Substitutions in a minibinder against a Roseobacteraceae SMI1-KNR4 protein

The target is an SMI1-KNR4 cell-wall protein from Roseobacteraceae, or possibly one domain of it.

Target sequence: MHLTSIKNSYSKRYASEFGEPRGCSERDVTILEQSLGRRLPAAYREYLLWMGNDKHGRLKGSDWFLSDVLENTAALPELLSENEISIDQLDDLFCFFMHQGYMAAWFDLSQTSDDPECFFFSEGNDAEEVEGPKMFSDFLKKELGL

Starting minibinder: RRAREVRQASRLVEALLFQDVDDHPMERDLEALRNMSRIPGYDIDAMIERGRAGGDEERVRLAADFKRRLAEAAAR

Modelled complex:
């Protein structure tokens, strides 16, 4: 399991405030993989089963959840192109996090790592540059406030 | 670039006034809104605080006023 330490830390710090996270079913994840035509990295699958439907929890207000990710991924090329960011194989990118259309994080589905390297971009800051690589689990830990 | 910023600032003011978000995303939205709006002398933080403390009618008025000011600033 790739997220055990994060899950333990989360439970200790946030469970009294937010309760148990709402995960997706295995079937929901399989349907998403079928839609993508690709297998998802093991750590990301673990995230979806744990918190992928936790719309009122710690990650509320951003597009982190199963119901968001196809739309996130479809929107990512426009965000990047509008900011003059060129990526060779846009079709391989999976946007697991989007916020208000101006901020996104993604990883490359062609990776074989169980815990993939991910990248981040946000409009409206001074640098406006792609940040990364960072392990998905490390990015998730930080965004959870752990 | 400026047209994109104006669109995104308009989107962000709606989010900040009407959505229930965790403190972390709200802080990011406020920073981005300040940077994208570029309205001289306008206290965005105070406007958002007033709107979130008020009712829906106040939030609607504040959003409309912000968008008018944003359009004026962008036209200069």
């Amino acid at each position: 399991m790739h997220l055990t330490s994060i899950k333990n830390s989360y439970s200790k710090r946030y469970a009294s405030e937010f309760g148990e996270p709402r995960g997706c079913s295995e079937r929901d994840v399989t349907i998403l993989e079928q839609s993508l035509g690709r297998r998802l990295p093991a750590a990301y699958r673990e995230y979806l089963l744990w918190m992928g439907n936790d719309k009122h929890g710690r990650l509320k207000g951003s597009d982190w959840f199963l119901s968001d990710v196809l739309e996130n991924t479809a929107a990512l090329p426009e965000l990047l192109s509008e900011n003059e960011i060129s990526i060779d194989q846009l079709d391989d990118l999976f946007c697991f996090f989007m916020h208000q259309g101006y901020m996104a994080a993604w990883f490359d589905l062609s990776q074989t790592s169980d815990d993939p390297e991910c990248f981040f971009f946000s409009e409206g800051n001074d640098a406006e540059e792609v940040e990364g690589p960072k392990m998905f689990s490390d990015f998730l830990k930080k965004e959870l406030g752990l | 670039r400026r047209a994109r910023e104006v669109r995104q600032a308009s989107r962000l003011v709606e989010a900040l006034l009407f959505q229930d978000v965790d403190d972390h995303p709200m802080e990011r939205d406020l920073e981005a809104l300040r940077n994208m709006s570029r309205i001289p002398g306008y206290d965005i933080d105070a406007m958002i605080e007033r709107g979130r403390a008020g009712g829906d009618e106040e939030r609607v008025r504040l959003a409309a006023d912000f968008k008018r000011r944003l359009a004026e600033a962008a036209a200069r």

All structures and effects on binding here are a model's predictions, not measurements.

The first round combined R4V and A32E. The binder's R4, in helix 1, lay against the target's E82 and E123, forming a salt bridge with E123 and a hydrogen bond to N83, while A32, in helix 2, rested on the target's Y102. Predicted binding was greatly reduced, and the variant could not be placed reliably. Removing a positive charge and adding a negative one probably suited this acidic area poorly, though either substitution could have been responsible.

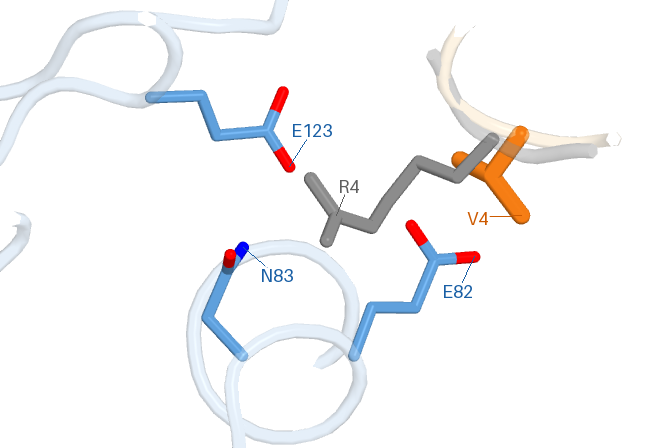
R4V overlaid on the earlier pose, with the old side chain gray, the new one orange and the target's E82, N83 and E123 blue. Each close-up shows one of several predicted models, with close polar atoms joined by dashes; some don't hold up in repeat predictions, and the text doesn't count them.

Next came L12P, replacing a helix 1 leucine that sat against the target's Q100 and Y102. This greatly reduced predicted binding and left no dependable pose. Proline lacks the backbone NH that a helix needs, so it likely distorted the helix as well as removing the leucine's packing.

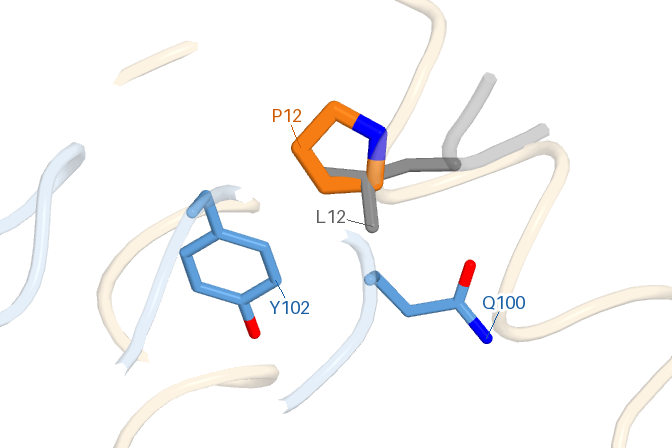
L12P overlaid on the earlier pose, with the target's Q100 and Y102.

R11A shortened a helix 1 arginine that lay along the target's Q100 and hydrogen bonded to its backbone. Predicted binding was reduced, and the binder's placement became uncertain. Alanine has neither the reach nor the hydrogen bond donors of arginine, which presumably cost it the hold on Q100.

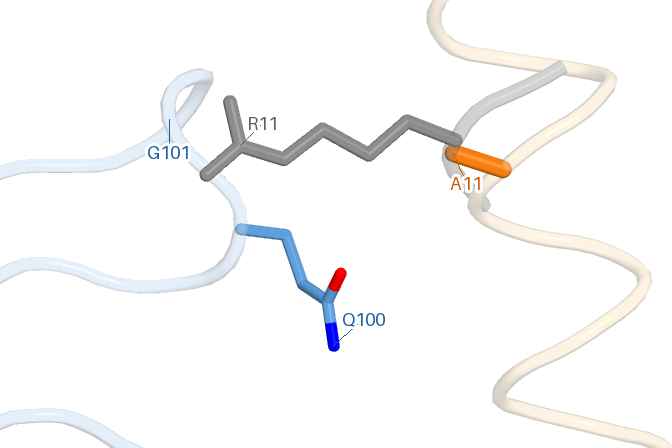
R11A with the target's Q100 and G101.

Round four paired R4K with L12H, changing the arginine beside the target's E82, N83 and E123 and the leucine on its Q100 and Y102. The result was reduced predicted binding, without a trustworthy pose. Lysine kept the charge but may not have reproduced arginine's spread of hydrogen bonds, or histidine may have been too polar for the leucine's site.

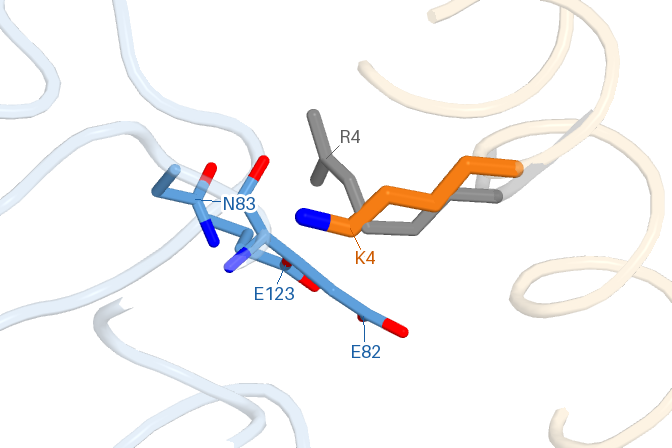
R4K overlaid on the earlier pose, with the target's E82, N83 and E123.

P25F changed a helix 2 proline that only grazed the target's K60, S62 and H99. Predicted binding improved, and this became the working design. The phenylalanine settled against the target's S62, F97 and H99, probably filling a partly aromatic patch that proline was too small to cover. Elsewhere the binder's Q8 gained a hydrogen bond to the target's Q100 backbone, H24 met the target's R58 and N35 packed against its G124, while V21 left the target's G61.

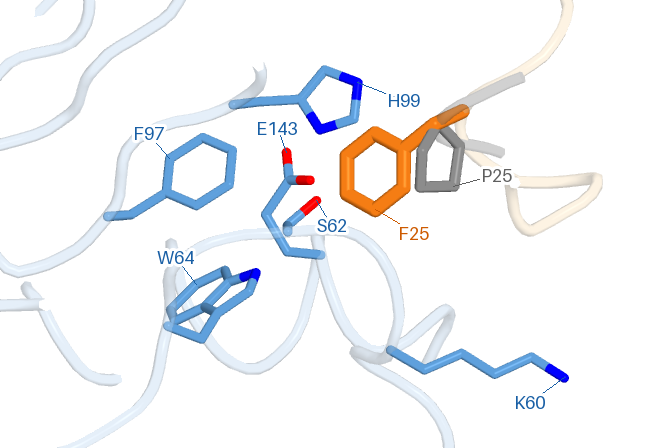
P25F with the target's K60, S62, W64, F97, H99 and E143.

The following round tried Q19A and F25D. The binder's Q19, in the loop after helix 1, hydrogen bonded to the target's Q100, and F25 covered the target's S62, F97 and H99. Predicted binding was reduced. A19 made no lasting contact, and D25 hydrogen bonded to S62 and touched H99 but no longer reached F97. The binder's Q8 also lost its bond to Q100. A new polar contact apparently did not make up for the combined losses around F97 and Q100.

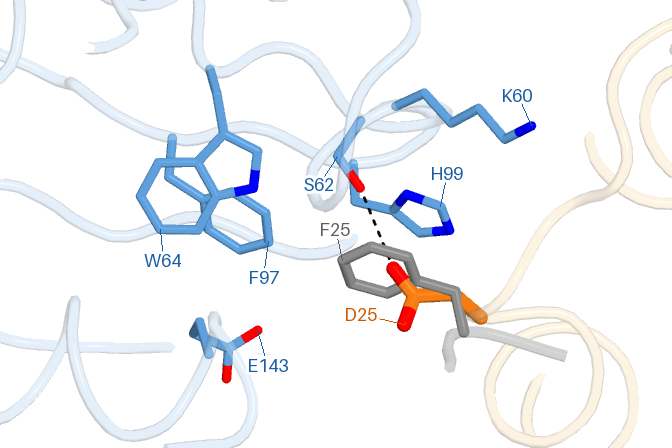
F25D with the target's K60, S62, W64, F97, H99 and E143.

R4H and A32Y were tested together. In the working design, R4 formed salt bridges with the target's E82 and E123, and A32 lay on its Y102 and G124. The pair reduced predicted binding. Both new side chains touched and hydrogen bonded to E123, and Y32 kept the alanine's contacts, but the salt bridges from position 4 disappeared, as did one from the binder's R7 to E82. The binder's E5 moved away from the like-charged target E128, but a mostly neutral histidine was probably a poor partner for the glutamates. The tyrosine's own effect was not isolated.

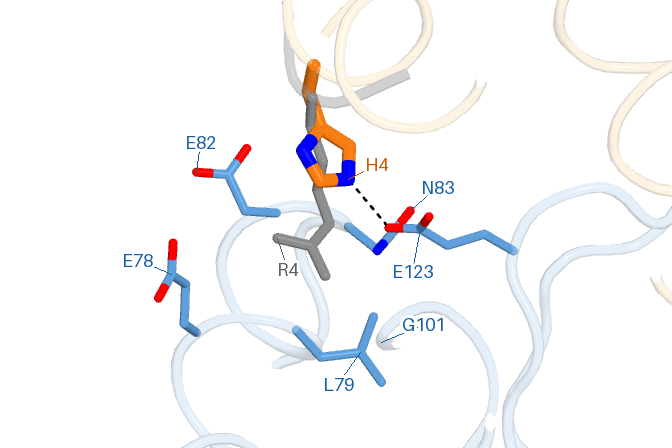
R4H with the target's E78, L79, E82, N83, G101 and E123.

A15P altered a helix 1 alanine that just brushed the target's Q100. Predicted binding was sharply reduced, with no reliable pose. Since there was little direct contact to lose, proline most likely disrupted the helix that presents the binder's R11 and L12.

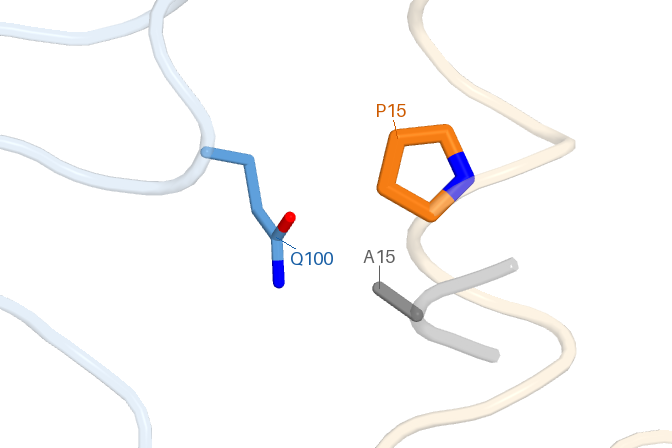
A15P with the target's Q100.

Round nine combined Q8M with F25R. Q8, in helix 1, hydrogen bonded to the backbone of the target's Q100, and F25 occupied the target's S62, F97 and H99 patch. Predicted binding was reduced. M8 touched the target's G101 but gave up the hydrogen bond. R25 still lay against F97 and H99 and added a hydrogen bond to S62 and a salt bridge to the target's E143, while the binder's H24 lost the target's R58. The missing glutamine bond, or the cost of partly burying a flexible, charged side chain, may have outweighed the new contacts.

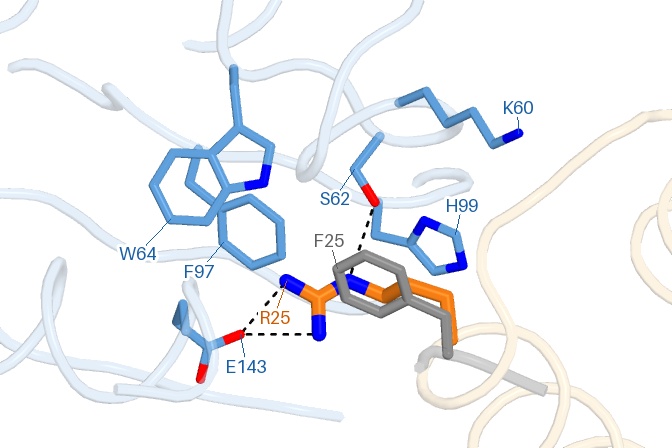
F25R with the target's K60, S62, W64, F97, H99 and E143.

V21I and H24I came next. V21, in the binder's loop, had no persistent target contact, and H24, in helix 2, rested on the target's R58. Predicted binding improved greatly, and both were carried forward. I21 lightly touched the target's K60, G61 and H99, and I24 stayed on R58. Other binder residues gained contacts: R11 added a hydrogen bond to the target's Q100, A15 packed against it, and D20 packed against K60. The binder's E5 also moved away from the target's E128. The isoleucines may have seated the loop and its neighboring helices better, though their separate contributions were unknown.

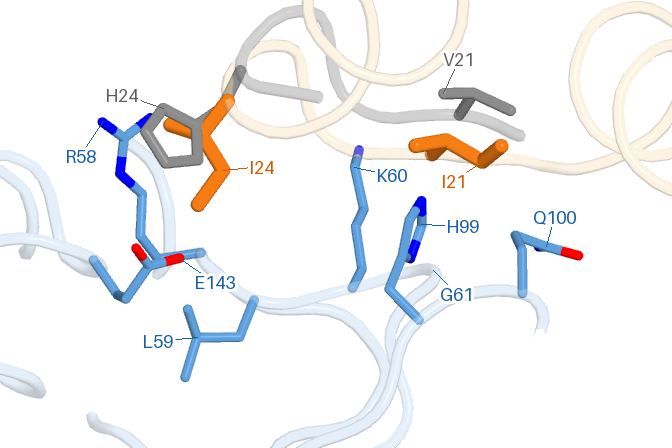
H24I and V21I with the target's R58, L59, K60, G61, H99, Q100 and E143.

R11M replaced the arginine that now hydrogen bonded to both the backbone and side chain of the target's Q100 while lying against it. A large reduction in predicted binding followed, and the pose was uncertain. Methionine is long but cannot donate those bonds. Together with R11A, this suggested that the arginine's polar end mattered, and that length alone was not enough.

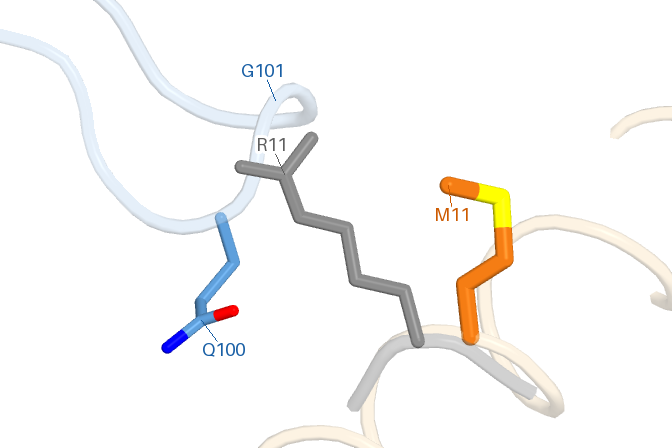
R11M with the target's Q100 and G101.

Round twelve made M26I in helix 2 and D65E in helix 4, where neither original residue consistently touched the target. Predicted binding was greatly reduced. The replacements also stayed clear, and the binder's D22 merely stopped packing against the target's R58. The contacts did not explain so large an effect, although a change in the binder's own packing was possible.

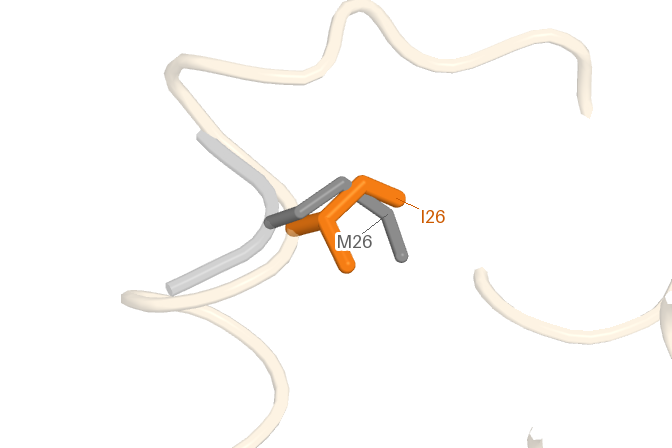
M26I, with no target residue near enough to show.

L33A trimmed a helix 2 leucine that had no regular contact with the target. Here predicted binding was strongly reduced. The alanine made no contact either, and the binder's D22 again lost its packing against the target's R58. The leucine may have supported the helical bundle from within, but the interface itself offered little explanation.

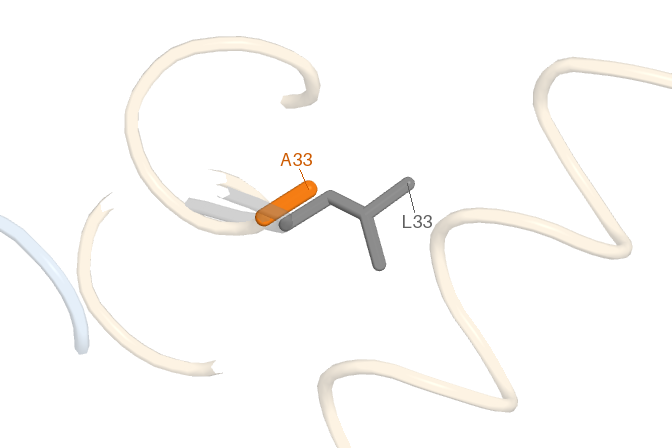
L33A, with no target residue near enough to show.

D22S was then combined with R34A. The binder's loop residue D22 lay against the target's R58 and K60, with a salt bridge to R58 and a backbone-to-backbone hydrogen bond to K60. R34, in helix 2, had no stable target contact. Predicted binding was greatly reduced. S22 kept the K60 contacts and exchanged the salt bridge for a hydrogen bond to the R58 backbone. The binder's Q8 gained contact with the target's Y102, but R7 lost the target's E82, and A15 and Q19 lost its Q100. These distant changes suggested that helix 1 had shifted, without showing which substitution caused it.

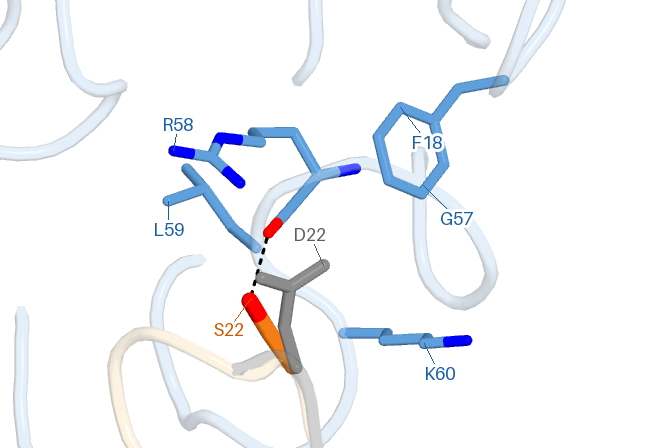
D22S with the target's F18, G57, R58, L59 and K60.

D29S and E31K both fell in helix 2. D29 hydrogen bonded to the target's H99 and Y102 and packed against H99, whereas E31 only skimmed the target's G124. Predicted binding was much reduced, and no convincing pose emerged. Given its more extensive contacts, losing the aspartate seemed the likelier cause, but the charge reversal at position 31 could have contributed.

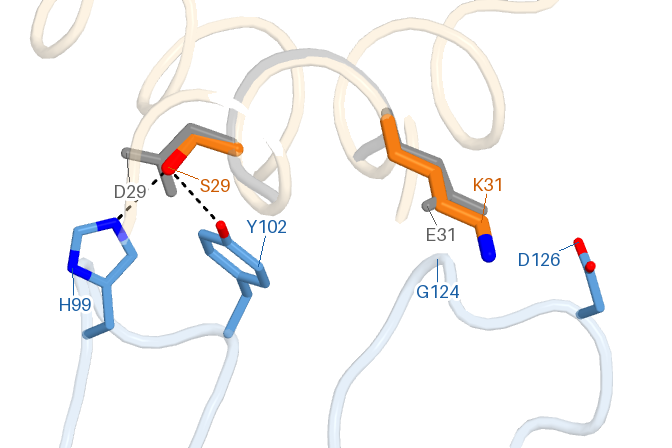
D29S and E31K with the target's H99, Y102, G124 and D126.

A9P changed a helix 1 alanine with no sustained target contact. It greatly reduced predicted binding and left the placement unresolved. As at positions 12 and 15, proline probably broke the helix, which would matter even at a position that did not touch the target.

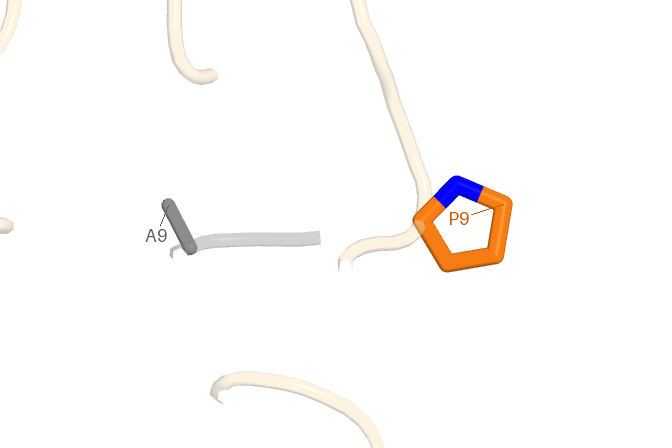
A9P overlaid on the earlier pose, with no target residue near enough to show.

Round seventeen paired D22S with D56E. D22 still held its salt bridge to the target's R58 and its backbone bond to K60, and D56, in helix 4, had no steady contact. Predicted binding improved, and both entered the working design. S22 again bonded to the backbones of R58 and K60, while E56 stayed off the target. The binder's A32 gained packing against the target's G124, F25 lost a contact with its L59, and E31 came near the like-charged target D126. The contacts did not clearly explain the gain. The contrast with the earlier D22S pairing pointed to R34A as the problem there, although D56E might instead have compensated for the serine here.

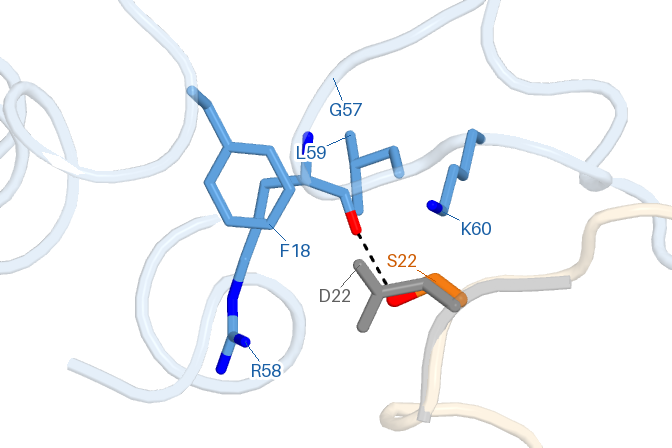
D22S with the target's F18, G57, R58, L59 and K60.

I21P and I24F were tried together. The binder's I21 rested on the target's H99, and I24 lightly touched its R58, L59 and E143. Predicted binding was reduced by a large margin. P21 had no consistent contact, and F24 only grazed E143. The binder's D20 lost its packing and salt bridge with the target's K60, and S22 lost its bond to the R58 backbone. Proline's restricted backbone or phenylalanine's bulk likely pulled the loop out of position.

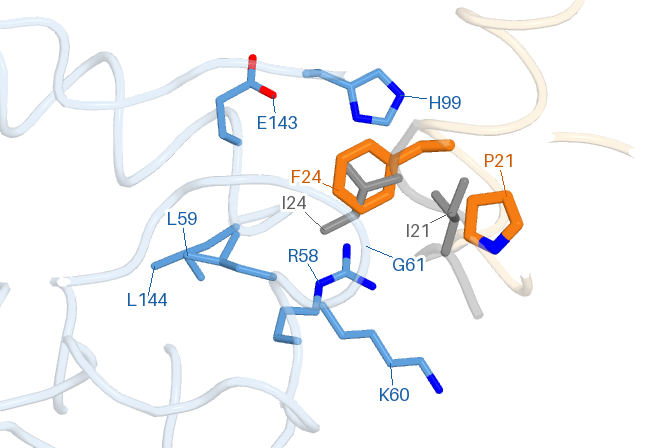
I24F and I21P with the target's R58, L59, K60, G61, H99, E143 and L144.

D29N swapped in an amide for the helix 2 aspartate that hydrogen bonded to the target's H99 and Y102. Predicted binding was greatly reduced. N29 kept those bonds, and the binder's I21 and F25 gained contacts with the target's G61 and L59, respectively, but L12 and A15 came away from its Q100. A charged carboxylate is a stronger hydrogen bond acceptor than an amide, so similar-looking bonds may have been weaker. That would also fit the result with serine at this position.

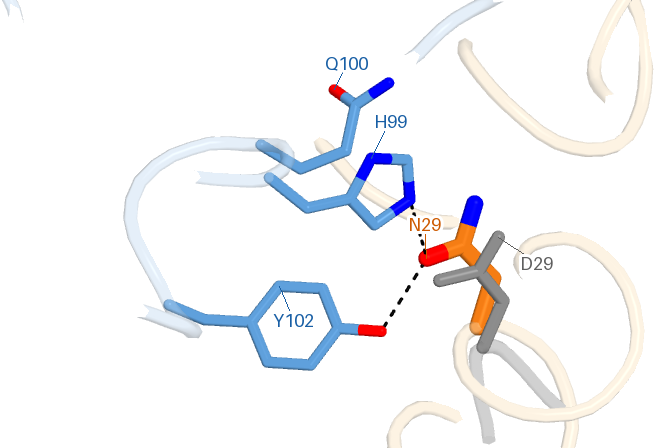
D29N with the target's H99, Q100 and Y102.

The best design overall came from round seventeen and carried V21I, D22S, H24I, P25F and D56E. Its predicted binding was greatly improved over the start, and its interface was modelled with confidence.

Final sequence: RRAREVRQASRLVEALLFQDISDIFMERDLEALRNMSRIPGYDIDAMIERGRAGGEEERVRLAADFKRRLAEAAAR

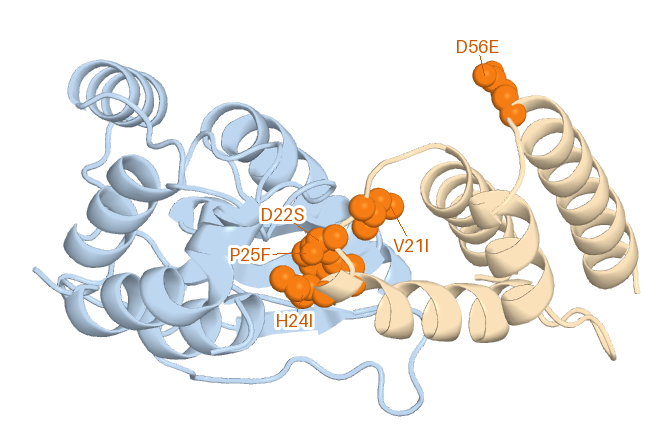
The final complex, with the target pale blue, the binder pale orange and the side chains changed from the start as orange spheres.

The predictions favor a binder that surrounds the target's H99, Q100 and Y102. On helix 1, that means arginine at 11 to donate hydrogen bonds to Q100, with glutamine at 8 and 19, leucine at 12 and alanine at 15 around it. On helix 2, it means aspartate at 29 for H99 and Y102, and phenylalanine at 25 for the patch formed by S62, F97 and H99. The binder's arginines at 1, 4, 7 and 28 meet the target's acidic E128, E82, E123 and E143, while A32 and N35 lie against its G124. Near the target's R58 and K60, the favored arrangement has aspartate at 20, isoleucines at 21 and 24, and a residue at 22 that bonds to the target backbone, as serine did.

The predictions argue most directly against proline within helix 1, alanine or methionine at 11, asparagine at 29 and alanine at 33. Replacing the binder's R4 or putting a charge at 25 was also disfavored, though only in paired substitutions. Positions off the interface call for care too, since changes there could greatly reduce predicted binding while leaving most contacts in place.